# Tuning a minibinder against an Anaeromyxobacter response regulator

Target sequence, from a response regulator transcription factor of an unclassified Anaeromyxobacter: MSLNVLLVEPDTALADEIRRAFGPAGLEVTSLPAGEQAVERCRQAQPDLILLAAELPDMSGFSVCNRLKRASQAVPLLLYTADATDAAIEAHRATRTRADDYLRKPFEMAELLGRAAALLHG

Starting minibinder, 92 residues: MFAKRIFKEIKEFIKLLKKSGSKEALETLIIAVLEYIGIRKFYEKQIKKTKGKDPKLYKKYKDALEAVDVRYQAAFEDIVYDNLGDEFDKEN

A model of the two together, with the target as the first chain:
């Protein structure tokens, strides 16, 4: 039985790369290109892990994280970012709806997978 | 993130709280929004003063403004969610 990962990522090439890296580890990735539908998708079928880009076309990934944590507090969530500053990350980490982990781009797939594994087994 | 998106969300939150009839939550949100606007104006002024003149301070103020946006967006959402709960997510 595979574990389900919800990925919120507008870059289809990166989403495909993540799917290819995660598949052999038994992690089935379902991707959304934007944040608007993420909360409803979690309500319909709660994933085992959420991977979330901060840079989304429709809303801030930090705001998506806030909504997801309120709706699915138990689901581990890794927020990754290309552009957010350390100050922004630390500000969000101090909120009630903080992510379970934060990762800066660029990252290697091995690092992303290792962090995902830690969240799933932690 | 971007002030345009945050202010669009504030307008929606005000509509939601007015619809719910909670005067206390609406007052709390409005006070927080006014605080946010004041802090934002302070940092915007410092960014303008330091741009092209002091690269270290310019970056410091830009970073601080981004942190303010992140923190206050979460605070606004907390106020609305604490009042509406699951209804907040369905209305959004």
């Amino acid at each position: 039985m595979s574990l389900n990962v919800l990925l919120v990522e507008p870059d289809t090439a990166l989403a495909d790369e993540i799917r290819r890296a995660f598949g052999p580890a038994g992690l089935e990735v379902t991707s959304l290109p934007a944040g608007e539908q993420a909360v409803e998708r979690c309500r319909q079928a709660q994933p085992d892990l959420i991977l979330l880009a901060a840079e989304l076309p429709d809303m801030s990934g930090f705001s998506v994280c806030n909504r997801l944590k309120r709706a699915s507090q138990a689901v581990p969530l890794l927020l990754y970012t290309a552009d957010a500053t350390d100050a922004a990350i630390e500000a969000h980490r101090a909120t009630r709806t903080r992510a379970d982990d934060y990762l800066r781009k660029p990252f290697e797939m091995a690092e992303l997978l290792g962090r995902a594994a830690a969240l799933l087994h932690g | 993130m971007f002030a345009k998106r945050i202010f669009k969300e504030i307008k929606e939150f005000i509509k939601l709280l007015k619809k719910s009839g909670s005067k206390e939550a609406l007052e709390t949100l409005i006070i927080a929004v006014l605080e946010y606007i004041g802090i934002r104006k302070f940092y915007e002024k410092q960014i303008k003063k330091t741009k092209g003149k002091d690269p270290k301070l310019y970056k410091k103020y830009k970073d601080a403004l981004e942190a303010v946006d992140v923190r206050y967006q979460a605070a606004f959402e907390d106020i609305v969610y604490d009042n509406l709960g699951d209804e907040f997510d369905k209305e959004n």

## The site

The binder lays its third helix across the target. Binder V70 sits against target F62, A88, A91 and H92, while binder E66 hydrogen-bonds to target T85. Further along, the target presents polar S63 and N66 and the arginines R43, R67, R70 and R96, which meet acidic binder residues.

All structures and binding outcomes here are computer predictions, not measurements. Each step modifies the incumbent, the best design so far, and its substitutions carry forward only if they improve on it.

## Step 1: A67E and Q73G

Predicted engagement of the target wanes sharply. Binder A67 rests against target A87, and binder Q73 only grazes target S60 and S63. The variant cannot be placed reliably. Glutamate may be too large or too charged for the alanine's spot, or glycine may weaken the helix.

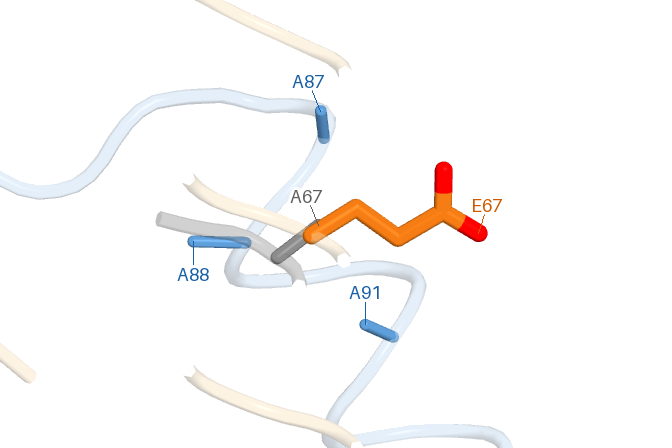
Binder A67E near target A87, A88 and A91, with the old side chain gray, the new one orange and target residues blue. Here and below, any dashes link polar atoms that lie close in one sampled model; a bond that most other predictions lack is treated as absent in the text.

## Step 2: D63R, A67G and Y81P

Honestly, this mutant looks like a long step backward in the model. Binder D63, A67 and Y81 meet target T85, A87 and R70 respectively, and no dependable complex emerges without them. Glycine and proline both disfavor helices, a plausible cause.

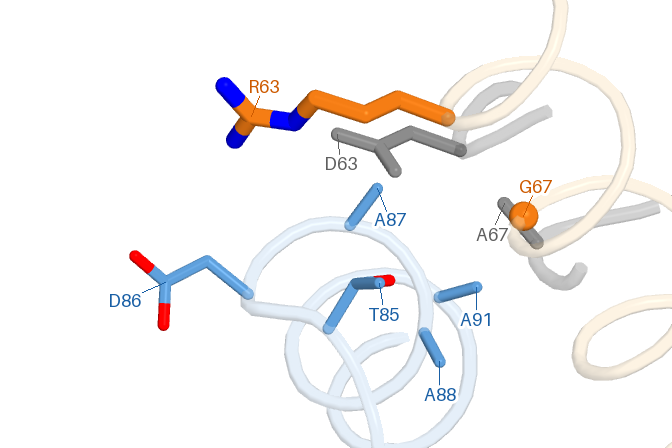
Binder A67G and D63R, overlaid on the earlier pose, near target T85, A87 and A88.

## Step 3: L16K, S20A and L34K

Predicted binding improves, and this becomes the incumbent. These positions in binder helices 1 and 2 make no lasting target contact before or after, so contacts do not explain the gain.

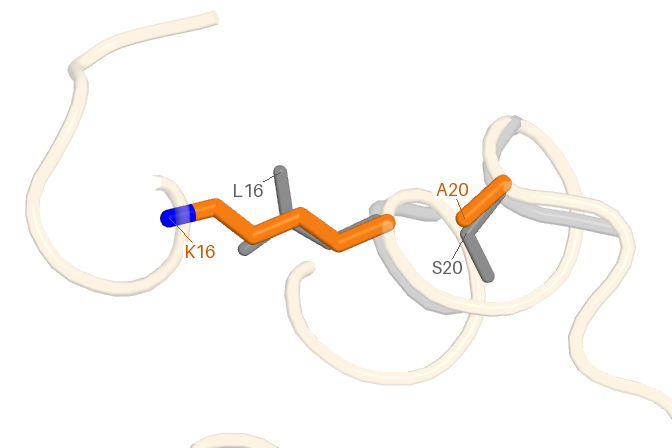
Binder L16K and S20A, with no target residue near enough to draw.

## Step 4: E9Q and E77Y

Modelled engagement wanes. Binder E77 hydrogen-bonds to target S63 and N66 and pairs with target R70, whereas tyrosine merely leans on target N66 and R67. Binder position 9 stays marginal, so the lost polar bonds are the likelier cause.

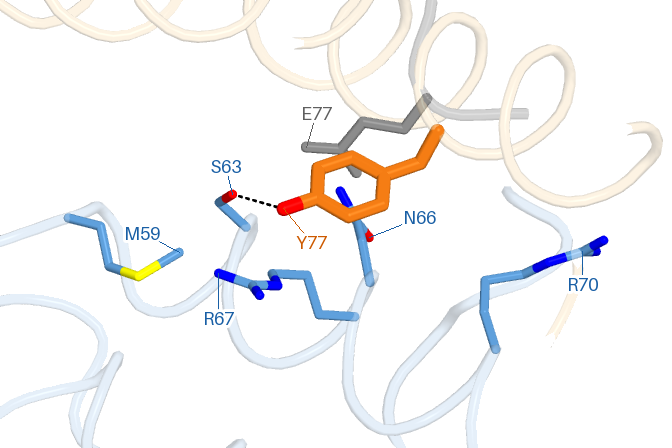
Binder E77Y among target S63, N66, R67 and R70.

## Step 5: Q73E, E77Q and D89F

This mutant looks like an improvement in the prediction and becomes the incumbent. Binder E73 gains a hydrogen bond to target S63. Binder Q77 keeps the bonds to target S63 and N66 and replaces the salt bridge to target R70 with a hydrogen bond.

In the binder's tail, F89 trades a salt bridge with target R43 for packing against target V39, R43, R67, R70 and A71. Binder D86 takes over that bridge, and binder F88 settles against target R67 and R70. Arginine's hydrocarbon stem and flat head suit aromatic rings, which may contribute, though no substitution is tested alone.

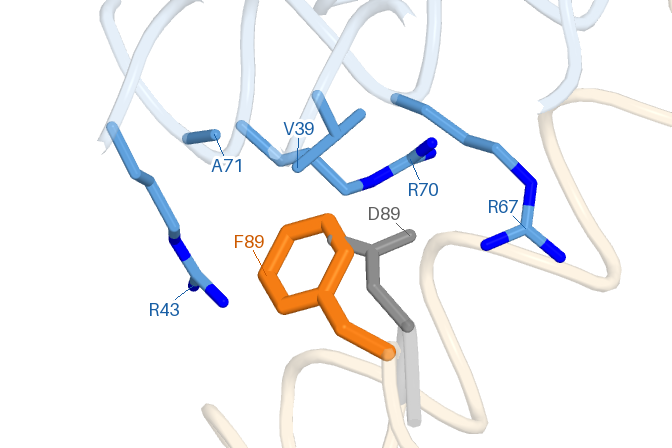
Binder D89F among target V39, R43, R67, R70 and A71.

## Step 6: R71Y and D86N

Predicted binding holds, and the incumbent stays. Binder R71 only brushes target A91, while tyrosine reaches target T95. Binder N86 gives up the salt bridge to target R43. Either these changes matter little or they offset each other.

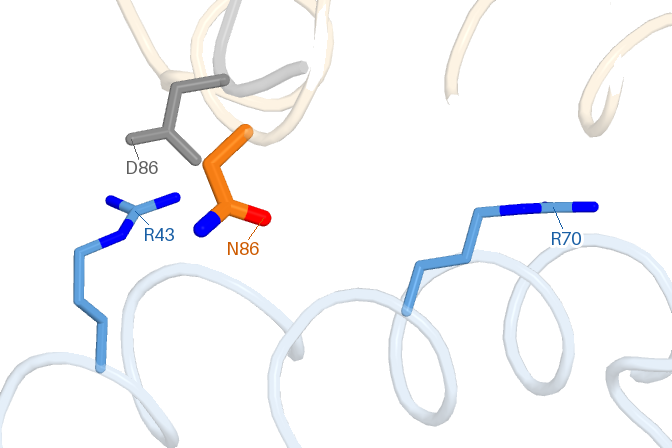
Binder D86N near target R43 and R70.

## Step 7: E66L, Q77M and F88M

Computed engagement drops steeply. Binder L66 touches target A84 and A88 but cannot hydrogen-bond to target T85. Binder M77 keeps only the packing against target N66, and binder M88 lets go of target R67 and R70. Nonpolar contact seems a poor replacement for these hydrogen bonds.

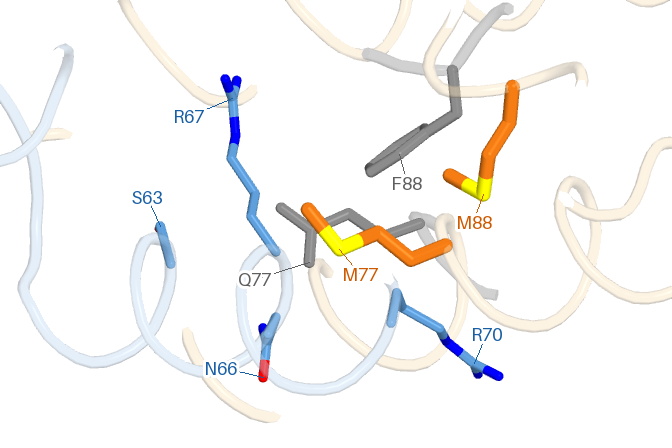
Binder Q77M and F88M near target S63, N66, R67 and R70.

## Step 8: D78Y, Y81Q and F88D

This mutant looks like a major predicted setback, with no reliable placement. It removes binder D78's salt bridges to target R70 and R96, along with two rings that lie against target R70. Any of these losses could matter.

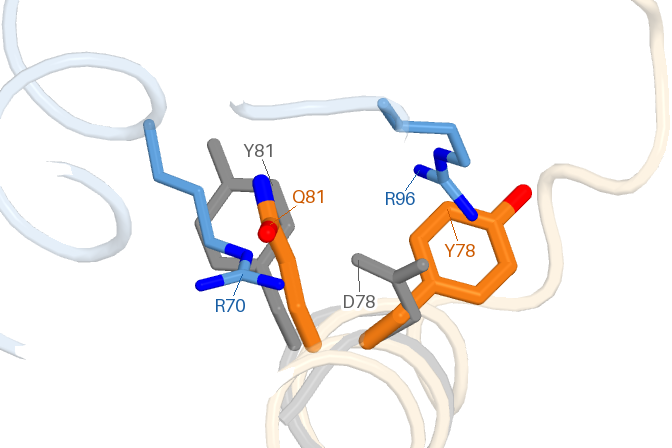
Binder D78Y and Y81Q, overlaid on the earlier pose, near target R70 and R96.

## Step 9: E66A and D82Q

Expected binding worsens greatly. Binder A66 loses the hydrogen bond to target T85, and neutral binder Q82 loses the salt bridge to target R96. Helix 3 thus appears to lose two widely spaced anchors.

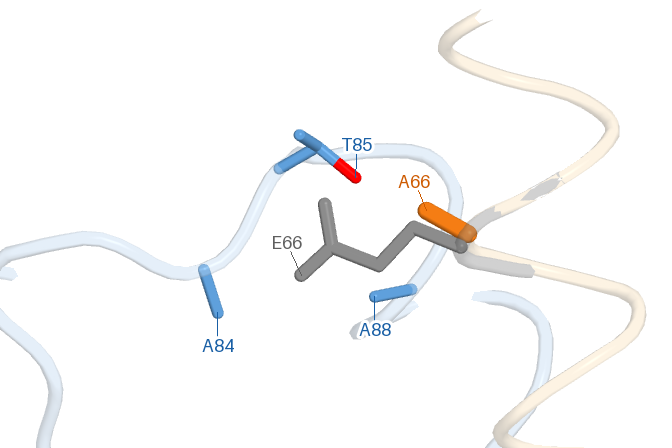
Binder E66A near target A84, T85 and A88.

## Step 10: E66L, A74E and D86A

Predicted engagement falls sharply, leaving no trustworthy complex. The groups that bond to target T85 and R43 are gone. Binder A74 also lies against target T95, its backbone bonded to target R70, so glutamate may not fit there.

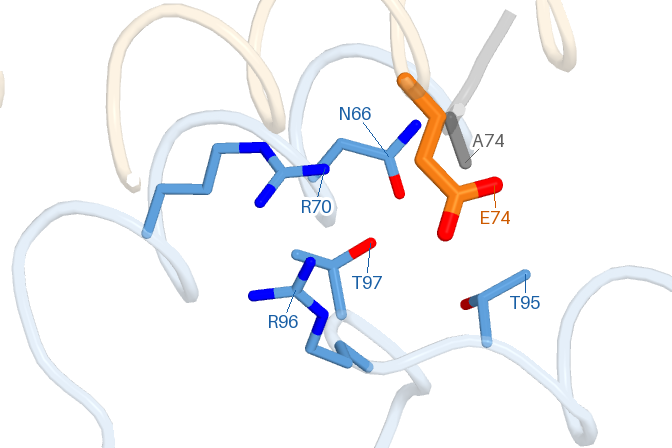
Binder A74E near target N66, R70, T95, R96 and T97.

## Step 11: V70F and D78W

In the model, this mutant looks far worse and finds no convincing position. Phenylalanine may overfill the valine's space beside target F62 and H92, and tryptophan cannot form salt bridges with target R70 and R96.

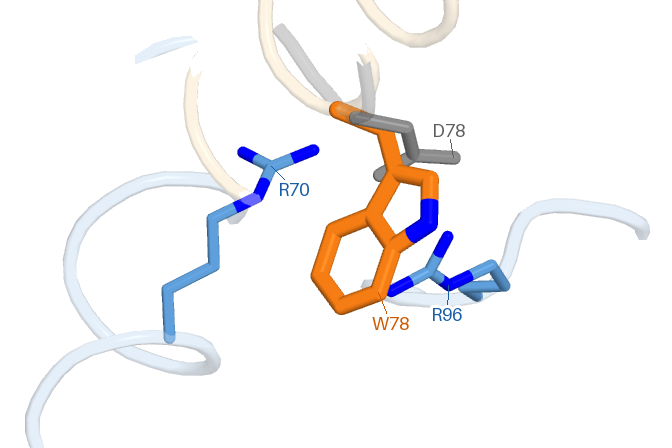
Binder D78W, overlaid on the earlier pose, near target R70 and R96.

## Step 12: E66G, Q77A and F88D

Computed binding worsens greatly. Binder G66 and A77 lack the side chains that hydrogen-bond to target T85, S63, N66 and R70. Binder D88 makes no stable contact, suggesting that opposite charge does not replace a ring against target R67 and R70.

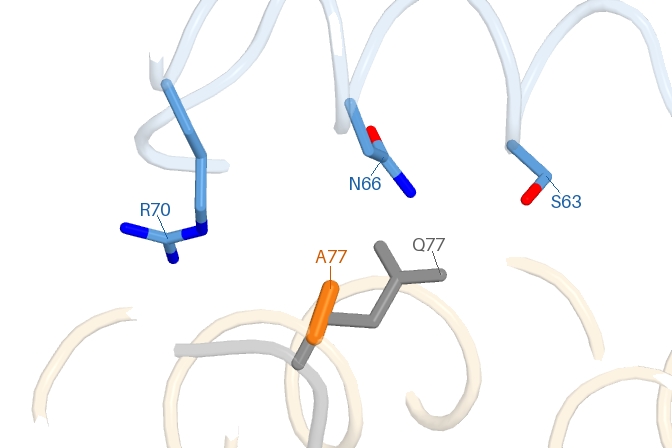
Binder Q77A near target S63, N66 and R70.

## Step 13: V80A and D86E

Predicted engagement intensifies, giving a new incumbent. Binder position 80 has no steady partner either way, and binder E86 keeps the salt bridge to target R43. The longer side chain may reach more comfortably, but the contacts show no clear cause.

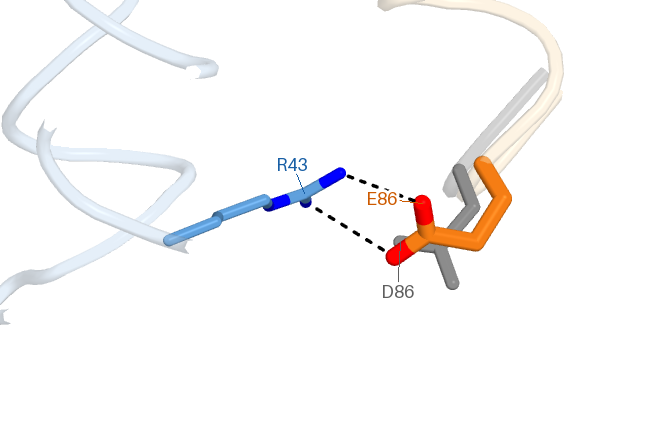
Binder D86E beside target R43.

## Step 14: Q77E and F89I

Honestly, the model makes this mutant look like a large step backward. Binder E77 regains a salt bridge to target R70 but loses the bond to target S63. Of the ring's broad footprint, binder I89 keeps only target A71. Neighboring tail contacts also go, suggesting that the ring helps seat the tail.

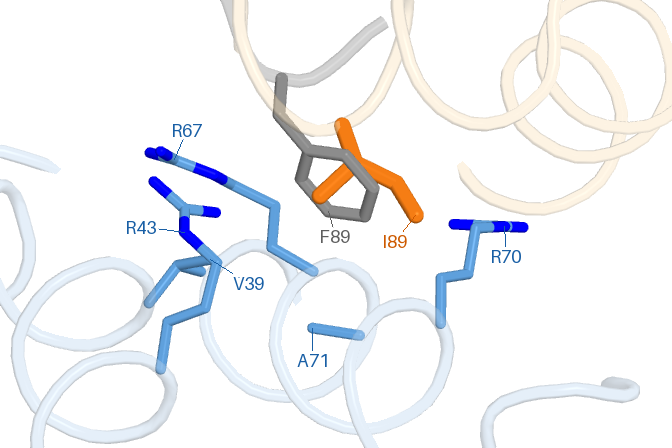
Binder F89I among target V39, R43, R67, R70 and A71.

## Step 15: A74S, D78T and Y81F

Modelled binding worsens greatly. Binder S74 bonds to target T97 instead of R70, and binder F81 spreads onto target N66 and R67. Binder T78 still touches target R70 and R96 but forms no salt bridges, a loss that may outweigh the added contacts.

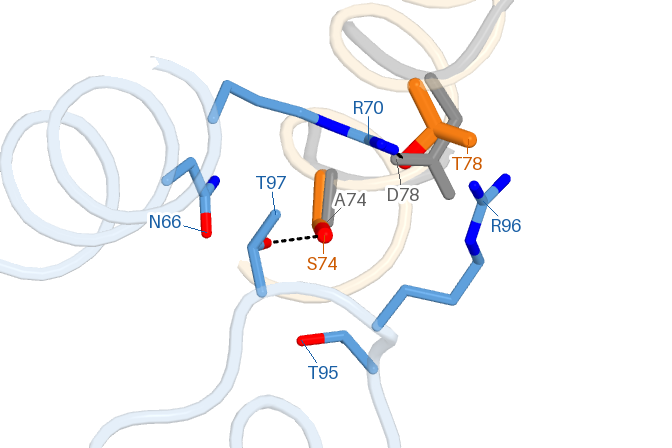
Binder A74S and D78T near target R70, T95, R96 and T97.

## Step 16: D78S and F89E

Expected engagement wanes steeply. Binder S78 gives up its salt bridges and only skims target R96. Binder E89 pairs with target R43, but binder E86 loses that partner and the ring's packing vanishes, apparently a poor exchange.

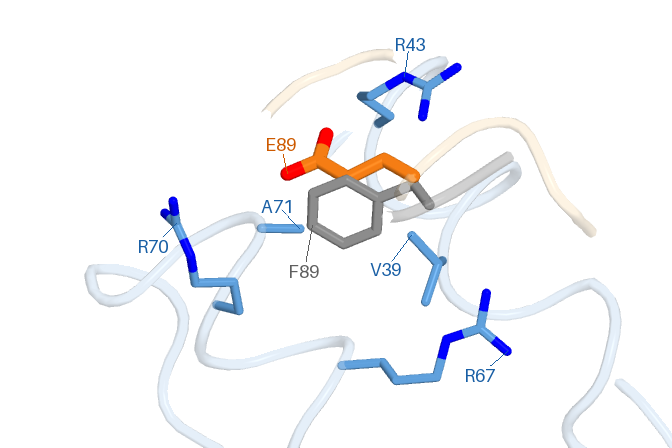
Binder F89E among target V39, R43, R67, R70 and A71.

## Step 17: E73H, Y81Q and E91Y

This mutant looks much weaker in the prediction. Binder H73 preserves the bond to target S63, binder Q81 adds one to target R70, and binder position 91 remains peripheral. The cost may be indirect: binder Q77 loses its bond to target S63, and binder E86 its bridge to target R43.

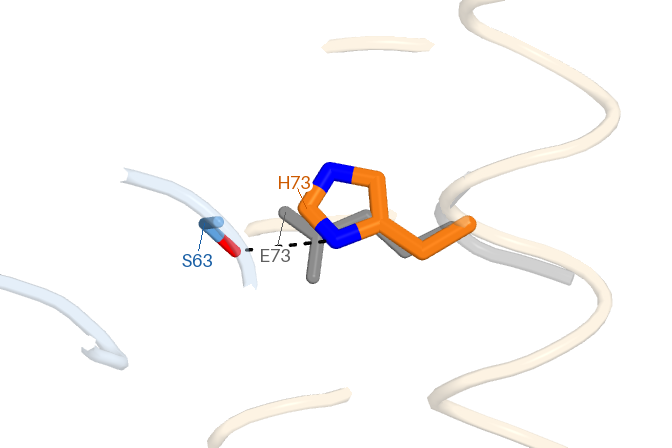
Binder E73H beside target S63.

## Step 18: D63S and Y81Q

Predicted binding worsens greatly. Binder S63 and Q81 keep their packing and add hydrogen bonds to target T85 and R70 respectively, so their own contacts do not explain the fall. Binder Q77 again loses its bond to target S63, hinting that the tyrosine helps position it.

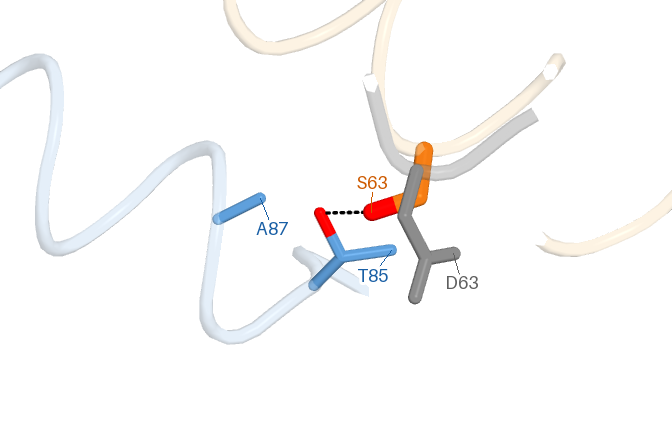
Binder D63S near target T85 and A87.

## The final design

The best design comes from step 13 and is predicted to bind far better than the start. It carries L16K, S20A, L34K, Q73E, E77Q, V80A, D86E and D89F.

Final sequence: MFAKRIFKEIKEFIKKLKKAGSKEALETLIIAVKEYIGIRKFYEKQIKKTKGKDPKLYKKYKDALEAVDVRYEAAFQDIAYDNLGEEFFKEN

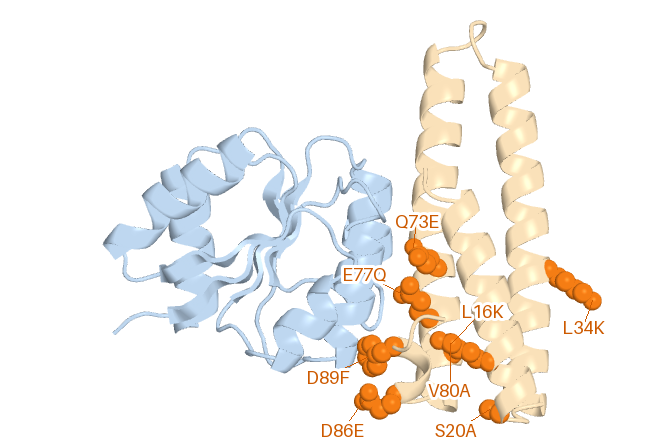
The final complex, with the target pale blue, the binder pale orange and side chains that differ from the start as orange spheres.

## What this target wants

Substitutions always come in groups here, so preferences at single positions are inferences. Along binder helix 3, the predictions favor compact nonpolar residues at 67, 70 and 74, and hydrogen-bonding side chains at 66, 73 and 77. Binder E66 serves target T85, binder E73 serves target S63, and binder Q77 links target S63, N66 and R70.

Around the target's arginines, the predictions favor both acids and rings. Binder D78 pairs with target R70 and R96, and binder D82 with target R96. Binder E86 pairs with target R43, though charge at that position seems less essential. Binder Y81, F88 and F89 supply the aromatic packing.

The predictions disfavor variants that put glycine or proline in helix 3, crowd its compact positions, strip the polar groups from binder 66 or 77, neutralize binder 78, or replace those rings with nonaromatic side chains, even acidic ones.